Mutating a nanobody against a Sphingomonas DUF6894 protein

The target is a DUF6894 domain-containing protein from an unclassified Sphingomonas: MGRYFFHLHDGRRLLEDYEGREFRSSEEAAAYAIVNARDVMSGEIRRGHLDLTWYILITEHSDDVVDQISFADAVVVRVPDRRT

The starting nanobody, numbered sequentially along its chain, is: QVQLQESGGGLVMTGGSLRLSCAVSGRTLSINAYAWFRQAPGKEREFVSGMEPNRGTTYSADSVKDRFTISRDKTKNTVYLQMNSLKPEDTAVYYCAATKEFDSGGGFRPEDFDYWGQGTQVTVSS

Structure prediction before any mutation:
């Protein structure tokens, strides 16, 4: 059990999470961050915007970085072959 | 508040190497870019090398590409500039800079950086 913090880098700056959330492991925290990234992307897509360079930085209580979840890693993106 | 302190400058022969250090103090979690700039006498401050600490991405000006390498030691909270194959034209005051907001598409402009060190002199002699 540990408290993990999920900071969003929105392509320009880091939006810090000061509250945090408890998980049994960093792997569980990473799984949560993937879902959180998808939630953020769904909102951005409704605004016509998708920036896969955004990421969630996961830290522990002492600001120790334990993982980084790229938006590109949270989804599968397929584009059609170029025609004409 | 972030504070930056450069060290490691000095006199070095053409073809020599030098490693600059930038000690970073304060809360660095929100720093999105570190960069080295330099200013030769009578010239404007110019970009040398930069990095995005959370991605590990690095950038270099064409004039120093393949000769200078920026790096960071998280444990020591220190940013480095390794300078190899030094030339007289590299003579300048070198500045370490940091910013909380960084747009990689906009390039590395001095006016976009929030925090600056005092500079360290590098002199490359023939």
């Amino acid at each position: 059990m540990g408290r993990y913090f999920f900071h969003l880098h929105d392509g320009r700056r880091l939006l810090e999470d000061y509250e945090g959330r408890e998980f049994r492991s960093s792997e569980e925290a990473a799984a949560y961050a993937i879902v959180n990234a998808r939630d953020v992307m769904s909102g951005e897509i409704r605004r016509g915007h998708l920036d896969l360079t955004w990421y969630i930085l996961i830290t522990e209580h002492s600001d120790d970085v334990v993982d980084q979840i790229s938006f590109a890693d949270a989804v599968v993106v397929r584009v059609p072959d170029r025609r004409t | 508040q972030v504070q930056l302190q450069e060290s490691g400058g000095g006199l070095v022969m053409t073809g020599g190497s030098l490693r600059l250090s930038c000690a970073v103090s304060g809360r660095t979690l929100s720093i999105n870019a570190y960069a080295w700039f330099r200013q030769a006498p009578g010239k404007e401050r110019e970009f040398v090398s930069g990095m995005e600490p959370n991605r590990g991405t690095t950038y270099s000006a064409d004039s120093v590409k393949d000769r200078f390498t920026i790096s960071r030691d998280k444990t020591k909270n220190t940013v480095y500039l390794q300078m190899n194959s030094l030339k007289p034209e590299d003579t300048a005051v070198y500045y370490c800079a940091a910013t909380k907001e960084f747009d990689s598409g906009g390039g590395f402009r001095p006016e976009d950086f929030d925090y600056w060190g005092q500079g360290t002199q590098v002199t490359v002699s023939s």

However plausible they seem, the structures and binding effects described here are computed predictions, not measurements.

1. Does Ser30 to Phe, in the binder's CDR1, improve the fit with the target? Yes, predicted binding improves. The starting design has no reliable placement on the target, whereas this candidate settles with Phe30 against target His7, Leu14 and Glu16. A broad aromatic ring can cover a histidine and a leucine that a short serine would struggle to reach, which may explain the gain. This becomes the best design so far.

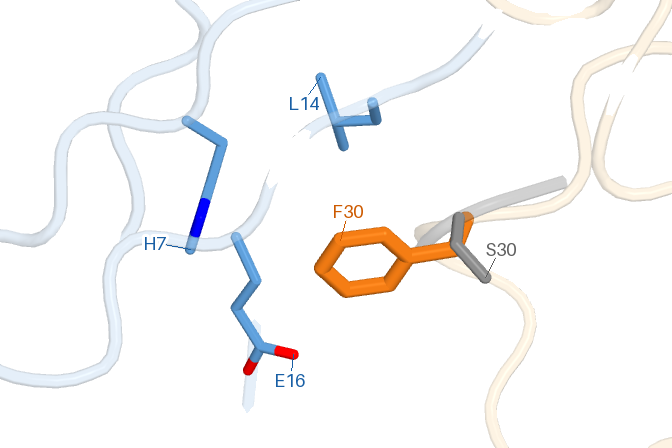
Ser30 to Phe, with the old side chain in gray, the new one in orange, and target His7, Leu14 and Glu16 in blue. In every panel, a dashed line is a polar contact in that particular model; the discussion ignores those that don't recur across predictions.

2. If we swap in Leu29 to Tyr in CDR1 and Asp103 to Ser in CDR3, does the binder hold on any differently? Yes, it is predicted to hold far less well. Leu29 had rested against target Leu14, Leu57 and Asp63, and Asp103 against target Arg12, but this candidate finds no convincing position. Added bulk at 29 or the loss of a negative charge beside arginine could be responsible. Neither mutation is kept.

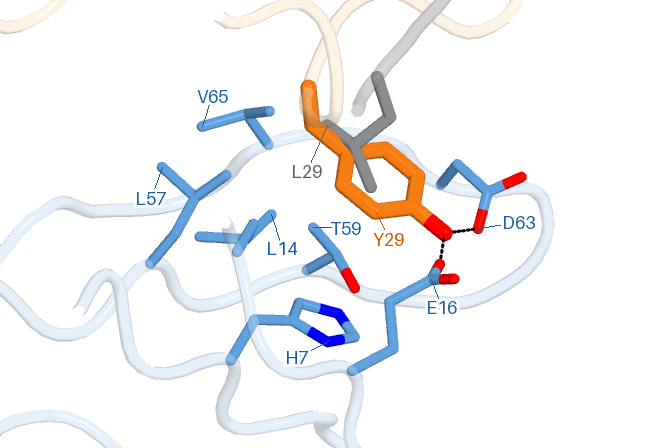
Leu29 to Tyr, with target residues including Leu14, Leu57, Thr59 and Asp63.

3. What verdict describes the predicted effect on binding of Phe30 to Ser together with Gly106 to Arg in CDR3? Decline. The ring that covered target His7, Leu14 and Glu16 is gone, and the binder's placement becomes uncertain again. Gly106 had no consistent contact with the target, and arginine there evidently does not make up for undoing the first mutation. Phe30 and Gly106 stay.

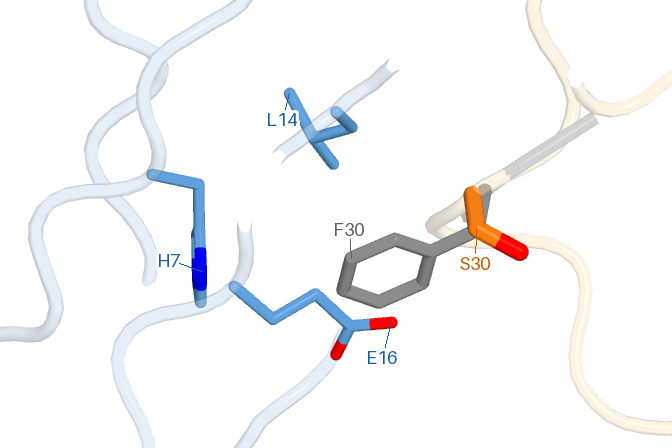
Phe30 to Ser, beside target His7, Leu14 and Glu16.

4. Could you say whether Asn32 to Glu in CDR1, with Lys100 to Leu in CDR3, improves affinity? No, predicted affinity drops sharply. Asn32 had hydrogen-bonded to target His9, while Lys100 only grazed target Arg12 and Arg13. The longer, charged glutamate may fit poorly beside His9, but with two mutations and no dependable model of the complex, the cause remains open. Both are discarded.

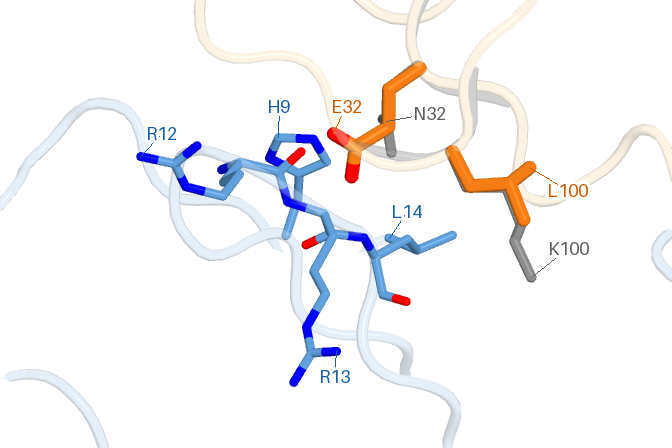
Asn32 to Glu and Lys100 to Leu, overlaid on the earlier design's pose, with target His9, Arg12, Arg13 and Leu14.

5. Do Phe30 to Ile and Asn32 to Asp make the surfaces more complementary? No, computed binding is far worse, and no clear docking emerges. Isoleucine is hydrophobic but lacks the flat face that lay on target His7, Leu14 and Glu16. Aspartate keeps asparagine's shape but adds charge and loses the hydrogen-bond donor, which might matter beside target His9. The candidate is set aside.

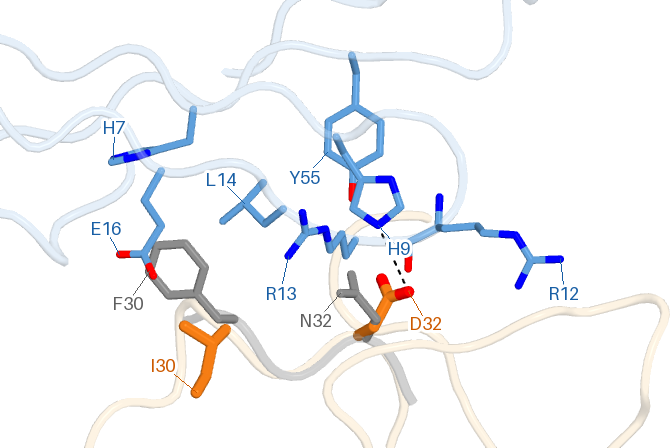
Phe30 to Ile and Asn32 to Asp, with target residues including His7, His9, Leu14 and Glu16.

6. With Arg55 to Tyr in CDR2, does the binder's grip change? Yes, its predicted grip weakens greatly, and Arg55 is retained. The arginine only brushed target His9, Gly11 and Thr53, yet the tyrosine candidate cannot be placed reliably. Such light contacts do not explain so large a loss, although a rigid ring may be harder to accommodate than a flexible chain.

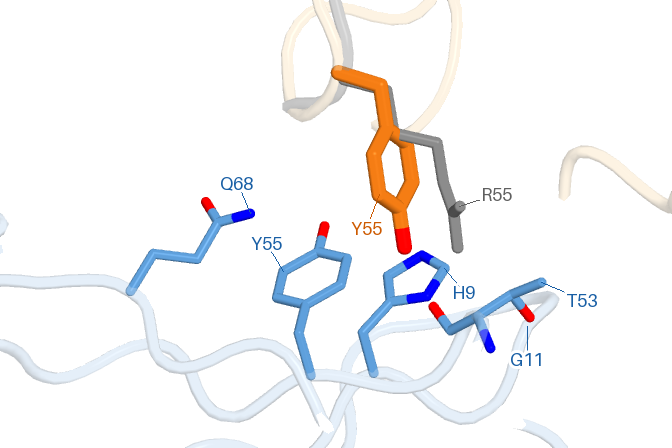
Binder Arg55 to Tyr, overlaid on the earlier design's pose, with target His9, Gly11, Thr53, Tyr55 and Gln68.

7. What is Leu29 to Tyr alone expected to bring to binding? Decline, and a steep one. Leucine's packing against target Leu14, Leu57 and Asp63 gives way to an uncertain complex. This mutation is therefore damaging even without the Asp103 change of candidate 2, perhaps because tyrosine is too large for the space. Leu29 stays.

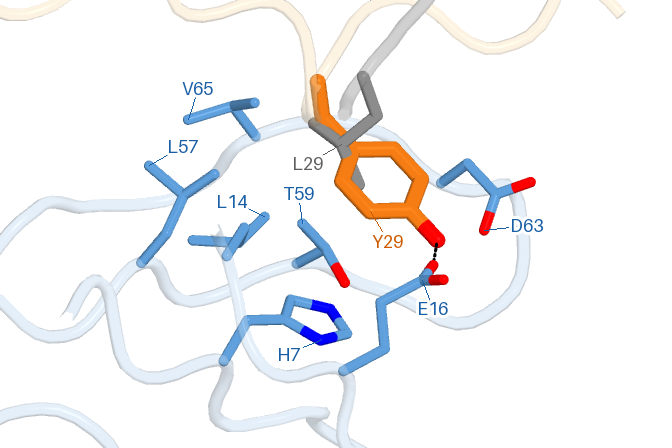
Leu29 to Tyr, among target His7, Leu14, Glu16, Leu57, Thr59, Asp63 and Val65.

8. Would you expect Asn32 to Leu to raise affinity? No, modelled affinity falls a long way, and the binder has no settled position. Leucine is close to asparagine in size, but its side chain cannot hydrogen-bond to target His9. Losing that bond with nothing to compensate may be the cost, or leucine's particular shape may fit badly. The mutation is dropped.

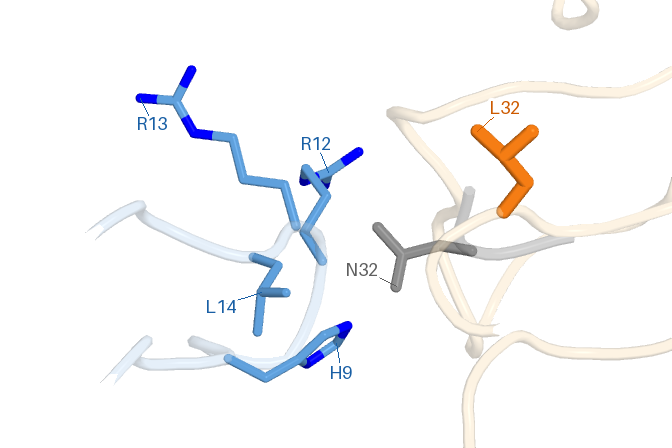
Asn32 to Leu, overlaid on the earlier design's pose, with target His9, Arg12, Arg13 and Leu14.

9. Does Phe30 to Asn improve complementarity at the interface? No, predicted binding is about unchanged. Asn30 still lies against target Leu14 and now hydrogen-bonds to target Glu16, but the packing on target His7 is lost, as is a salt bridge from binder Glu101 to target Arg13. The new bond seems to offset these losses, so a ring is not the only way to serve this patch. The best design so far keeps Phe30.

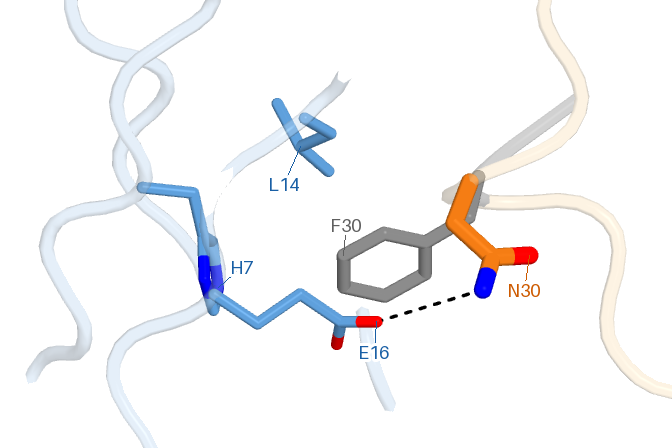
Phe30 to Asn, beside target His7, Leu14 and Glu16.

10. If we combine Asn32 to Leu with Asn54 to Leu in CDR2, does the binder hold on differently? Yes, its computed hold is much weaker, with no trustworthy bound arrangement. Asn32's bond to target His9 is again removed, and Asn54 had only skimmed target Tyr55. Since Leu32 is harmful alone, we learn only that Leu54 does not rescue it. Neither is carried forward.

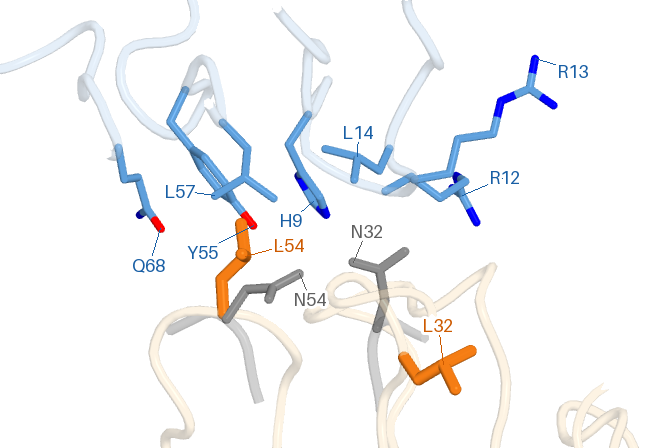
Asn32 to Leu and Asn54 to Leu, overlaid on the earlier design's pose, with target residues including His9, Tyr55 and Leu57.

11. Which verdict sums up the predicted binding effect of Phe30 to Arg with Phe102 to Asn in CDR3? Decline. Phe30 had covered target His7, Leu14 and Glu16, and Phe102 had shared a backbone-to-backbone hydrogen bond with target Arg12. In principle arginine could pair with Glu16 and asparagine could keep the backbone bond, but no clear complex forms in the model. Either lost ring could matter, and both phenylalanines stay.

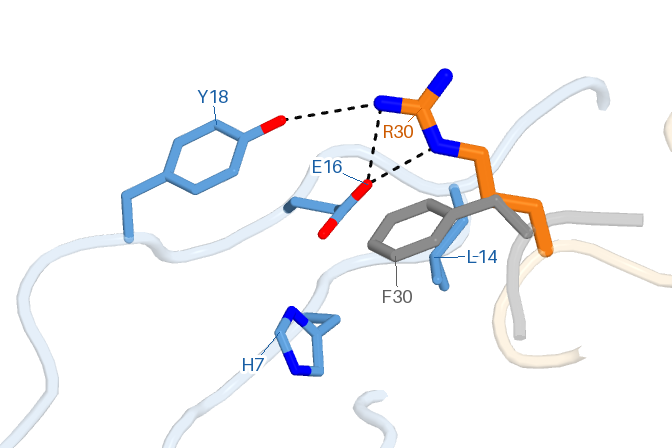
Phe30 to Arg, with target His7, Leu14, Glu16 and Tyr18.

12. Can you tell whether Asn32 to Ile with Asn54 to Tyr improves affinity? Yes, predicted affinity improves greatly. Where Asn54 hardly reached target Tyr55, Tyr54 lies against the target's strand residues Tyr55 and Leu57 and makes a hydrogen bond involving backbone with target Gln68. Ile32 gives up the bond to target His9 and only lightly touches that area. Binder Arg55 now packs against and hydrogen-bonds to target Thr53, while Leu29 loses its packing on target Leu14 and Leu57, and Asp103 its packing on target Arg12. A ring on an aromatic, hydrophobic patch is an appealing explanation, but neither mutation is tested alone. Both enter the best design so far.

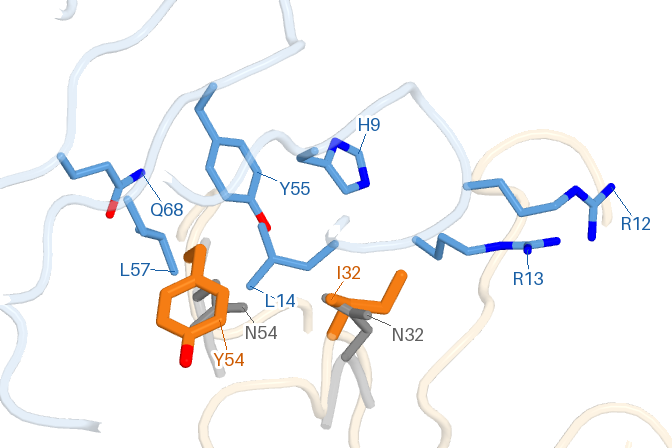
Asn32 to Ile and Asn54 to Tyr, with target residues including His9, Tyr55, Leu57 and Gln68.

13. Do Phe30 to Val and Tyr54 to Ile give a closer fit? No, binding is predicted to worsen severely, and the docking becomes uncertain. The rings had covered two target patches, one around His7 and Leu14 and the other around Tyr55 and Leu57. Smaller, branched side chains probably cover less surface, though the two effects cannot be separated. Both rings are retained.

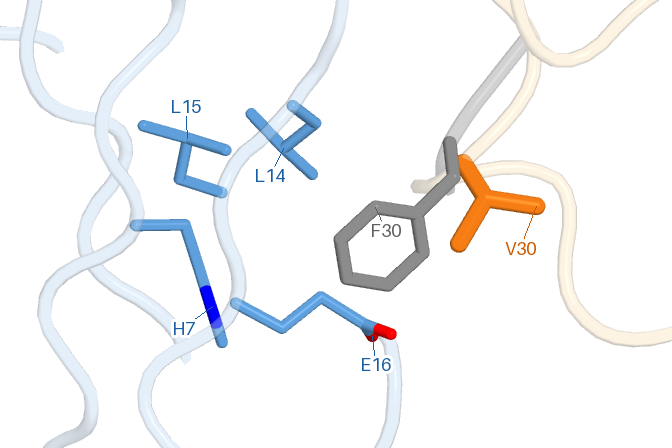
Phe30 to Val, beside target His7, Leu14, Leu15 and Glu16.

14. Does swapping in Leu29 to Met alter the binder's hold? Yes, the modelled hold is far weaker. Met29 keeps leucine's contacts with target Thr59 and Asp63 and also reaches target His7, while Ile32 gains packing on target His9. Phe30, however, loses its own contact with His7. The longer methionine may be displacing its neighbour, so added contacts need not mean a better interface. Leu29 remains.

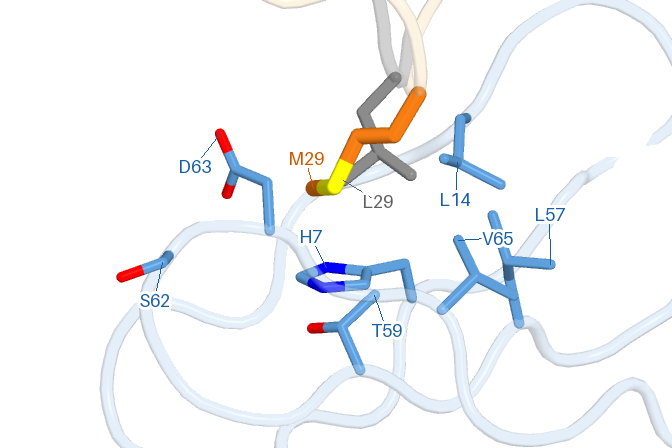
Leu29 to Met, with target residues including His7, Thr59 and Asp63.

15. What is the forecast for binding after Arg27 to Asn in CDR1 and Tyr54 to Ile? Decline, by a wide margin. Arg27 had formed salt bridges with target Glu16 and Asp63, which neutral asparagine cannot do, and isoleucine removes the ring that lay on target Tyr55 and Leu57. Either loss could explain why the candidate has no reliable placement, and it is not kept.

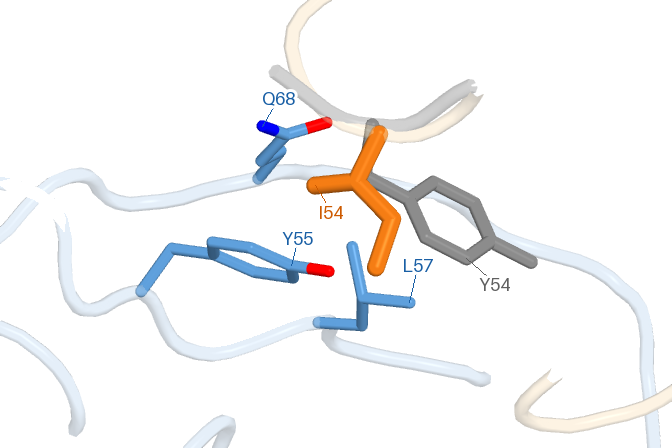
Tyr54 to Ile, overlaid on the earlier design's pose, with target Tyr55, Leu57 and Gln68.

16. Would you say that Arg27 to Asn with Asp103 to Trp strengthens affinity? No, computed affinity drops steeply. Asn27 makes no lasting contact where arginine bridged target Glu16 and Asp63. Trp103 leans on target Arg12 but cannot reproduce aspartate's salt bridge to it. The binder also shifts, and Phe30 comes away from target His7. The charge pairs may jointly help to position the binder, and both Arg27 and Asp103 stay.

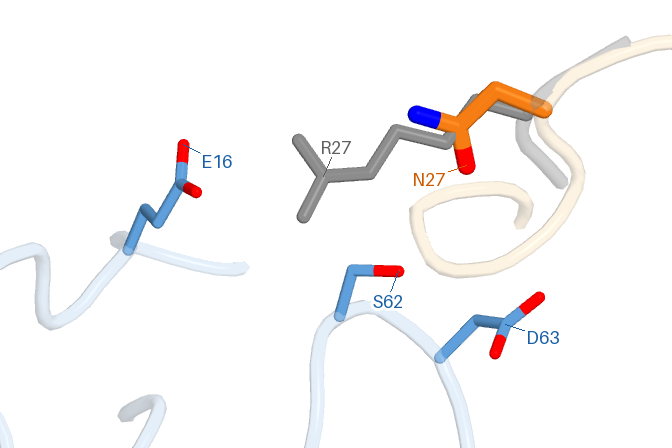
Arg27 to Asn, with target Glu16, Ser62 and Asp63.

17. Do Tyr54 to Ile and Asp103 to Tyr improve the match between the surfaces? No, predicted binding is much worse, and the binder's position is unresolved. The candidate gives up both the ring on target Tyr55 and Leu57 and the salt bridge to target Arg12. Every candidate with Ile54 fares badly, but each carries another mutation, so the case against it is only suggestive. Neither mutation is adopted.

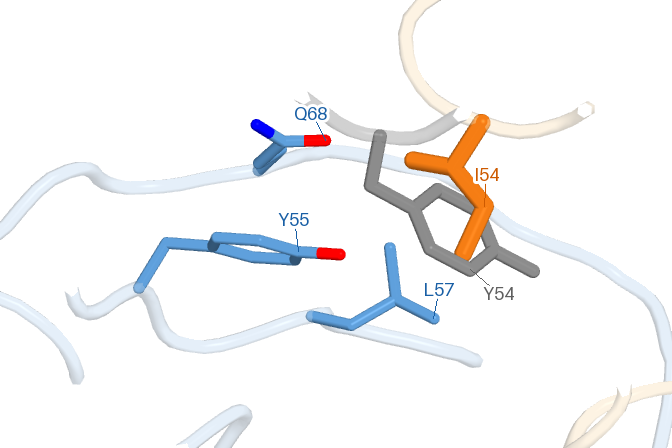
Tyr54 to Ile, beside target Tyr55, Leu57 and Gln68.

The best design overall is candidate 12, carrying Ser30 to Phe, Asn32 to Ile and Asn54 to Tyr: QVQLQESGGGLVMTGGSLRLSCAVSGRTLFIIAYAWFRQAPGKEREFVSGMEPYRGTTYSADSVKDRFTISRDKTKNTVYLQMNSLKPEDTAVYYCAATKEFDSGGGFRPEDFDYWGQGTQVTVSS

It is predicted to bind far better than the starting design, with moderate confidence in the modelled interface.

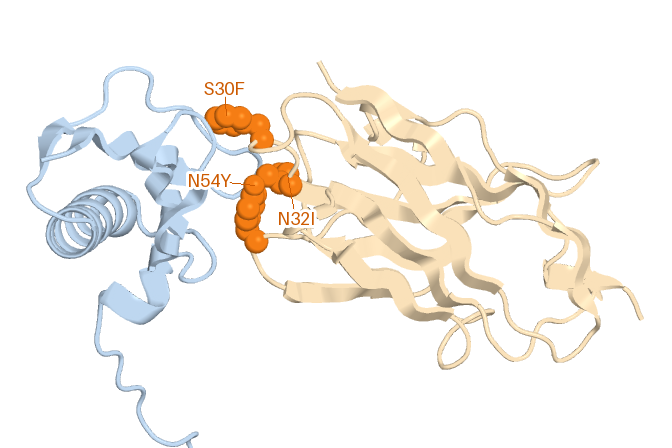
The whole final complex, with the target in pale blue, the binder in pale orange and the side chains that differ from the start as orange spheres.

For this target, the predictions favor two aromatic contacts supported by complementary charges. Binder Phe30 covers target His7, Leu14 and Glu16, although a hydrogen-bonding asparagine does about as well in the design where it is tried. Binder Tyr54, introduced together with Ile32, covers target Tyr55 and Leu57. Positive Arg27 pairs with target Glu16 and Asp63, negative Asp103 pairs with target Arg12, and Arg55 hydrogen-bonds to target His9 and Thr53. Leu29 rests on target Thr59 and Asp63, Glu101 lies against target Arg13, and the backbone of Phe102 bonds to that of target Arg12.

The clearest things to avoid in the binder are tyrosine or methionine at 29, serine at 30, leucine at 32 and tyrosine at 55. On the less direct evidence of paired mutations, the predictions also favor keeping the charges at 27 and 103, and choosing rings over smaller branched side chains at 30 and 54.